The target was an HTH hxlR-type domain-containing protein.

Target sequence: MNAIALFPPPPSLEGPFDATKCPVRDVLDQIGDKWTLLILLTLIPGPSRFSAIQRAVPDISKRMLTQTLRNLERNGMITRKVYATKPPSVEYALAKLGVALLGPVSQLLNWAGEHHADIRTARERFDRAQTAGLMEANDPIA

Starting minibinder sequence: SDDMSLSELLDEFIAFGRARIAAIEAGDTEEGRELAREYERRAERVEPRPPRLLRLGREHLGLPDADDQ

All structures were predicted and all binding outcomes were computed from their interfaces, rather than measured.

## Round 1: Leu6

Changing binder Leu6 to Phe was computed to be favorable, and the variant became the working design. Both side chains, in helix 1, rested against target Leu109. The larger aromatic ring probably covered this nonpolar spot more fully.

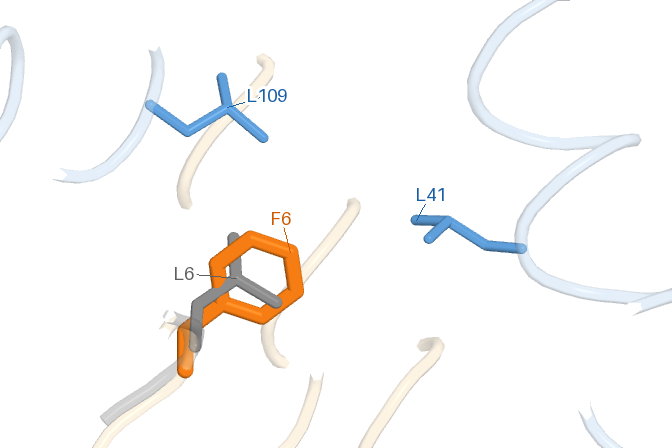
Leu6 to Phe, with the old side chain gray, the new one orange, and target Leu41 and Leu109 blue. The close-ups each come from a single predicted structure, whose polar contacts are dashed; the discussion ignores those that don't recur across predictions.

## Round 2: Leu61

Binder Leu61 to Phe came out behind in the prediction and was dropped. The leucine in helix 2 had packed against target Leu37, whereas the variant could not be placed reliably. A rigid ring may have fitted this site poorly.

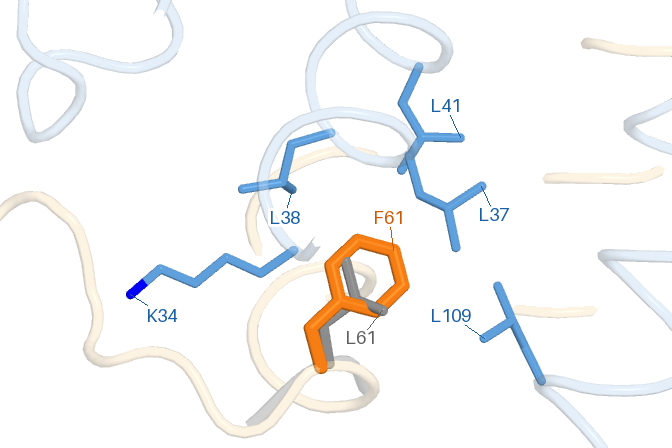
Leu61 to Phe, with target Leu37, Leu38 and Leu41.

## Round 3: Asp11

With binder Asp11 to Thr, the modelled interface deteriorated, so aspartate stayed. From helix 1 it had hydrogen-bonded to target Ser106. Losing that bond may have mattered in this design, although the variant's pose was too uncertain to tell.

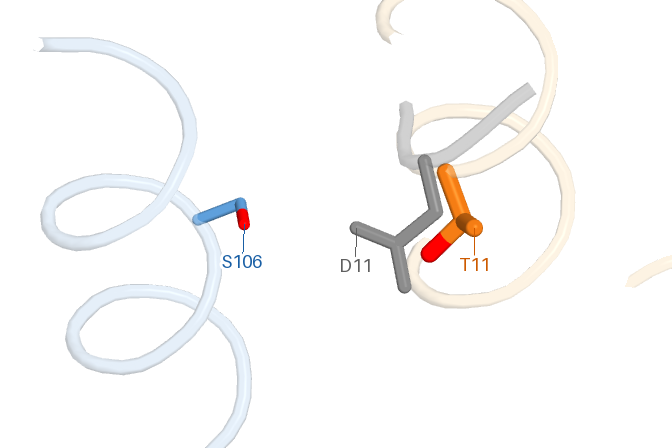
Asp11 to Thr beside target Ser106.

## Round 4: Leu53

The binder carrying Leu53 to Ser was predicted to bind far worse and was set aside. Leu53, in helix 2, had only grazed target Leu41 and Ile44, and the variant gave no dependable complex. Such light contacts did not explain so large a loss; the leucine may also have supported the binder's fold.

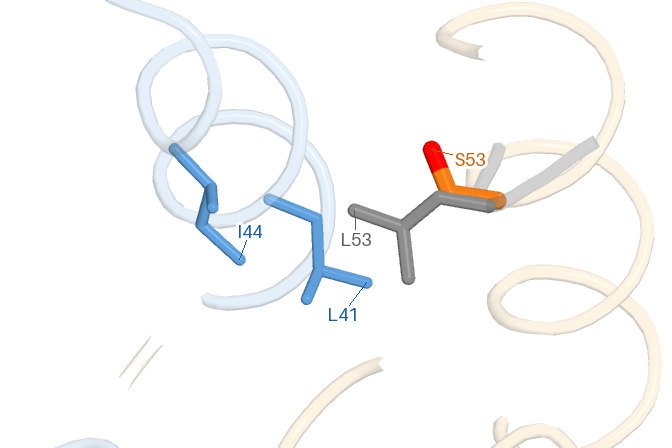
Leu53 to Ser near target Leu41 and Ile44.

## Round 5: Gly57

Binder Gly57 to Ile was computed to be unfavorable and was not kept. The glycine in helix 2 had lain just within reach of target Leu41, and with isoleucine the binding arrangement was unresolved. A branched side chain possibly crowded a place where the helices approached closely.

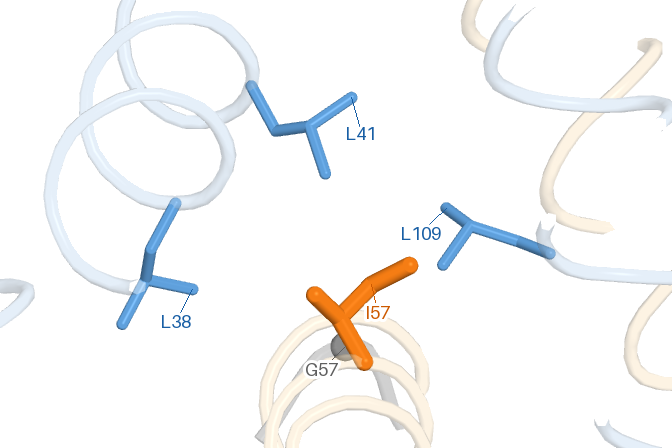
Gly57 to Ile among target Leu38, Leu41 and Leu109.

## Round 6: Phe6

The substitution of binder Phe6 to Arg came out far behind in the prediction, and phenylalanine remained. Its ring had lain on target Leu109, while the arginine variant had no trustworthy placement. The order of Phe, then Leu, then Arg suggested that this site rewarded hydrophobic surface and tolerated charge poorly.

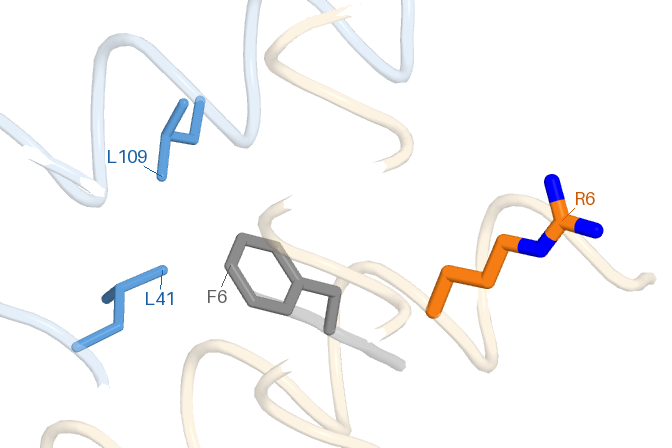
Phe6 to Arg, with target Leu41 and Leu109.

## Round 7: Ile21

Ile21 to Val, in binder helix 1, was expected to give a weaker binder and was discarded. Isoleucine had contacted target Lys96 and Val99. Valine, one carbon smaller, may have reached them less well, but the model was too doubtful to show its contacts.

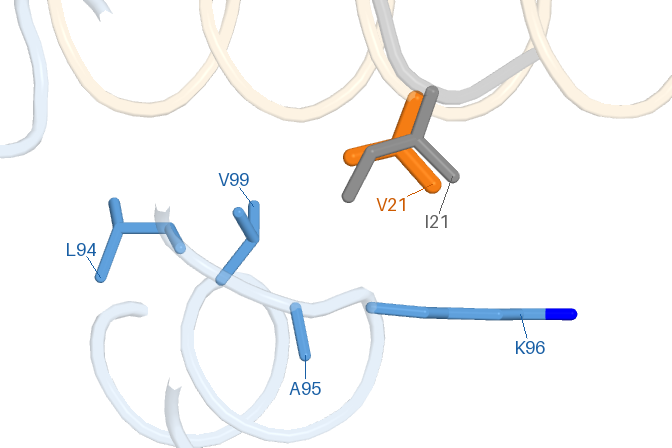
Ile21 to Val near target Lys96 and Val99.

## Round 8: Ile14

The modelled interface deteriorated with binder Ile14 to Leu, leaving the working design unchanged. Ile14 had packed from helix 1 onto target Ile44 and Leu102; no clear binding mode emerged with leucine. Since the two residues are isomers, side-chain shape probably mattered here.

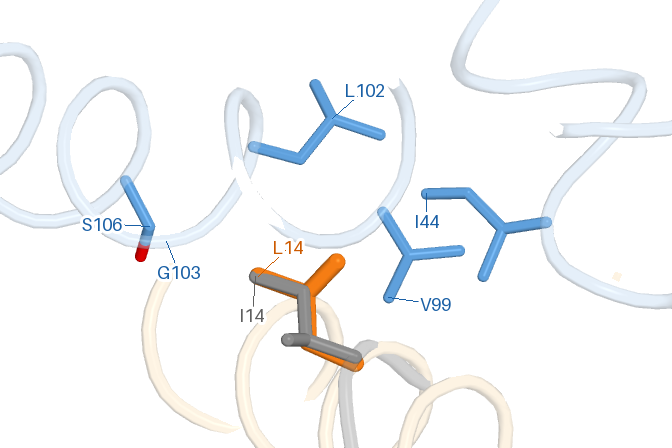
Ile14 to Leu, with target Ile44, Val99 and Leu102.

## Round 9: Glu25 and Leu54

Together, binder Glu25 to Asn and Leu54 to His were computed to be unfavorable, and neither was retained. Glu25 in helix 1 had formed a salt bridge with target Lys96, and Leu54 in helix 2 had rested on target Leu41 and Thr42. The variant's position was uncertain. Either the lost charge or the more polar ring at a packing site could have been responsible.

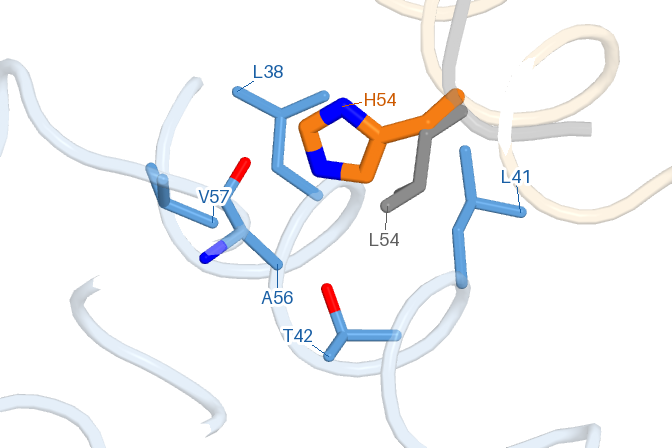
Leu54 to His, with target Leu41, Thr42 and Ala56.

## Round 10: Arg20 and Ala66

The binder with Arg20 to Tyr and Ala66 to Trp was predicted to bind much worse and went no further. Arg20 in helix 1 had brushed target Leu94, while Ala66 in the terminal loop had sat against target Pro58. Tryptophan may have been too bulky, but without a reliable model or separate variants the cause remained open.

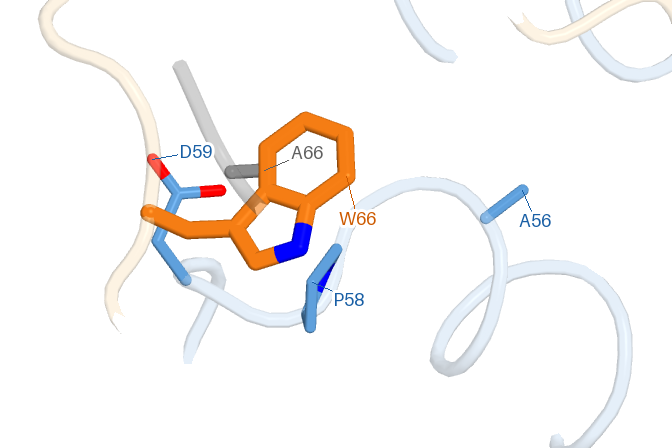
Ala66 to Trp near target Ala56, Pro58 and Asp59.

## Round 11: Leu63 and Gln69

Binder Leu63 to Glu and Gln69 to Leu, both in the terminal loop, made the modelled interface deteriorate sharply and were dropped. Leu63 had lain against target Lys34, and Gln69 had lacked a consistent partner. The variant could not be positioned with confidence. Leucine may have suited the lysine's hydrocarbon stem better than glutamate did, though the two substitutions were not separated.

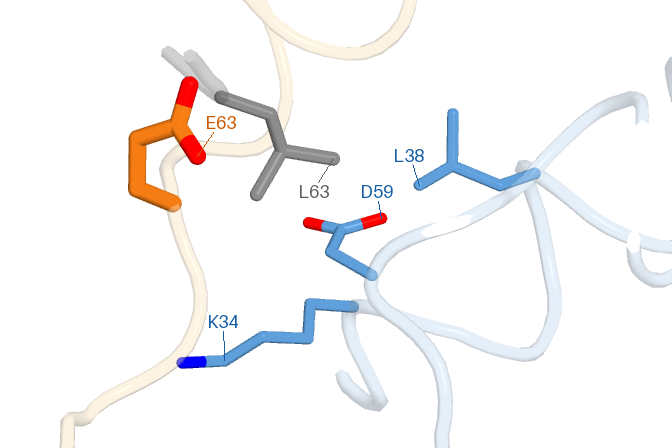
Leu63 to Glu, with target Lys34, Leu38 and Asp59.

## Round 12: Pro50

Binder Pro50 to Leu came out ahead in the prediction and entered the working design. Proline in helix 2 had contacted target Pro45; leucine reached both Pro45 and Thr42. Elsewhere, binder Phe16 gained packing with target Ile44, binder Arg18 met target Val99, and binder Arg20 hydrogen-bonded to the target Leu94 backbone. Binder Ser7 lost its hydrogen bond to target Asn110. Leucine's longer reach and greater helical preference may have helped reseat the binder.

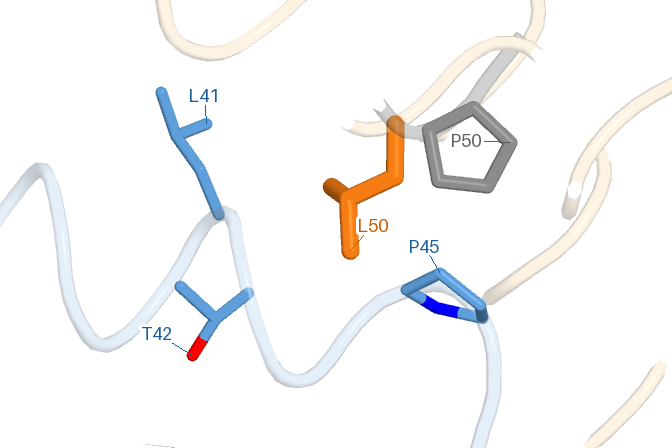
Pro50 to Leu, with target Leu41, Thr42 and Pro45.

## Round 13: Arg58

Binder Arg58 to Ala was computed to be strongly unfavorable, so arginine stayed. From helix 2 it had packed against target Leu38 and formed a salt bridge with target Asp59, whereas alanine merely skimmed Leu38. Binder Leu63 gained contact with target Trp35, and binder Arg18 lost contact with target Val99. Removing both the charge pair and the long side chain's packing likely drove the decline.

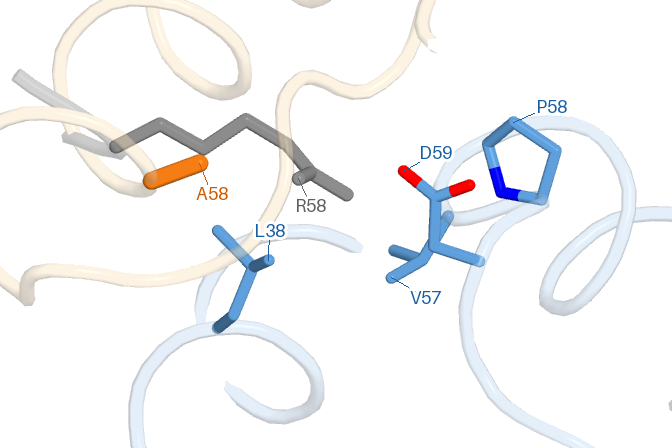
Arg58 to Ala near target Leu38 and Asp59.

## Round 14: Leu50

A much weaker binder was expected from Leu50 to Trp, and the working design kept leucine. Its contacts with target Thr42 and Pro45 gave way to an unreliable model. Leucine had now outranked both proline and tryptophan, suggesting room for a medium-sized side chain but not a double ring.

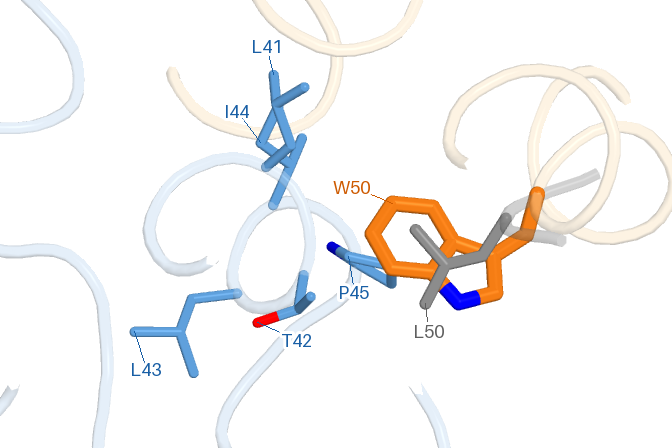
Leu50 to Trp beside target residues Leu41 through Pro45.

## Round 15: Gly17

Binder Gly17 to Tyr, in helix 1, came out behind in the prediction and was not adopted. Glycine had made only glancing contact with target Ile44 and Val99. Tyrosine packed against target Leu94 and Val99 and hydrogen-bonded to the Leu94 backbone, while binder Phe6 and His60 gained contacts with target Leu41 and Leu109, respectively.

However, binder Arg20 lost its own bond to that backbone, and binder Arg18 and Ile21 lost their respective packing on target Val99 and Lys96. The ring apparently displaced interactions worth more than those it added.

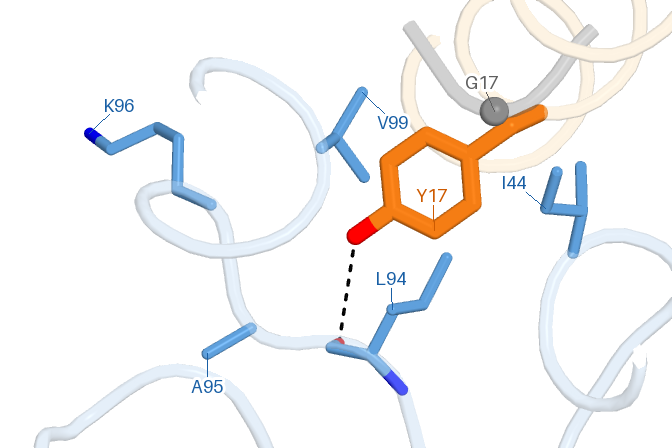
Gly17 to Tyr, with target Ile44, Leu94, Lys96 and Val99.

## Round 16: Asp11 and Ala43

The modelled interface improved with binder Asp11 to Thr and Ala43 to Arg, and both were carried forward. Position 11 lost its hydrogen bond to target Ser106 and found no stable replacement. In helix 2, where Ala43 had lacked a regular partner, arginine hydrogen-bonded to the backbone of target Pro45. Binder Tyr39 also bonded to that backbone, binder Glu47 packed against the same proline, and binder Ser7 regained its bond to target Asn110.

Asp11 to Thr alone had been computed to be unfavorable, which pointed toward Arg43. That comparison involved an earlier working design, however, and the arginine was never tried alone.

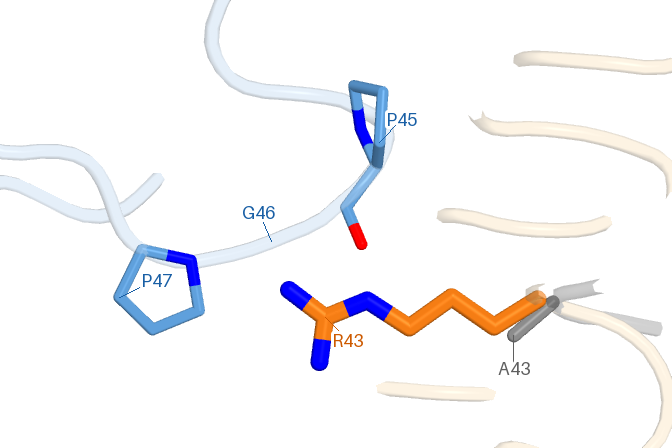
Ala43 to Arg beside target Pro45, Gly46 and Pro47.

## Round 17: Phe16

The binder with Phe16 to Val was predicted to bind better and became the working design. Phenylalanine in helix 1 had packed against target Ile44 and Pro45, which valine touched only lightly. Binder Arg43 gained packing on target Pro45 as binder Glu47 and Leu50 lost theirs. The smaller residue may have let the arginine settle closer, but the contacts did not clearly explain the gain.

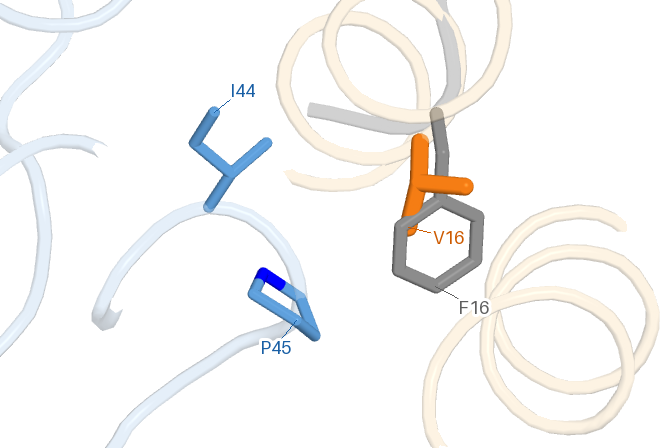
Phe16 to Val near target Ile44 and Pro45.

## Final design and target preferences

The best design came from round 17 and was predicted to bind far better than the start, with a confidently modelled interface. It carried Leu6 to Phe, Asp11 to Thr, Phe16 to Val, Ala43 to Arg and Pro50 to Leu.

Final sequence: SDDMSFSELLTEFIAVGRARIAAIEAGDTEEGRELAREYERRRERVEPRLPRLLRLGREHLGLPDADDQ

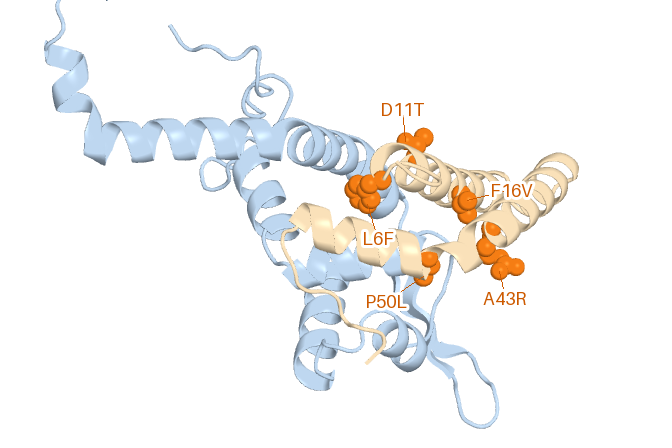
The final complex, with the target pale blue, the binder pale orange, and side chains that differ from the start as orange spheres.

The predictions favored hydrophobic side chains of closely matched shape. In binder helix 1, these were an aromatic Phe6 on target Leu109, Ile14 on target Leu102, and Ile21 on target Lys96 and Val99. In helix 2, leucine was preferred at positions 50, 53 and 61, facing target Thr42, Leu41 and Leu37, respectively. Binder Leu10, Phe13, Leu54, Leu63 and Ala66 added packing, although none was varied alone.

Among polar contacts, the predictions most clearly favored binder Arg58, spanning target Leu38 and Asp59. The best model also paired binder Glu25 with target Lys96 and laid binder Arg43 on target Pro45. Binder Ser7 hydrogen-bonded to target Asn110, and binder Arg20 and Tyr39 to the target backbone at Leu94 and Pro45, respectively.

Smaller binder residues were favored at two glycines, 17 and 57, and at position 16, where valine outranked phenylalanine. The predictions argued against arginine at 6, serine at 53, large rings at 50 or 61, altered branching at 14, and shorter side chains at 21 or 58.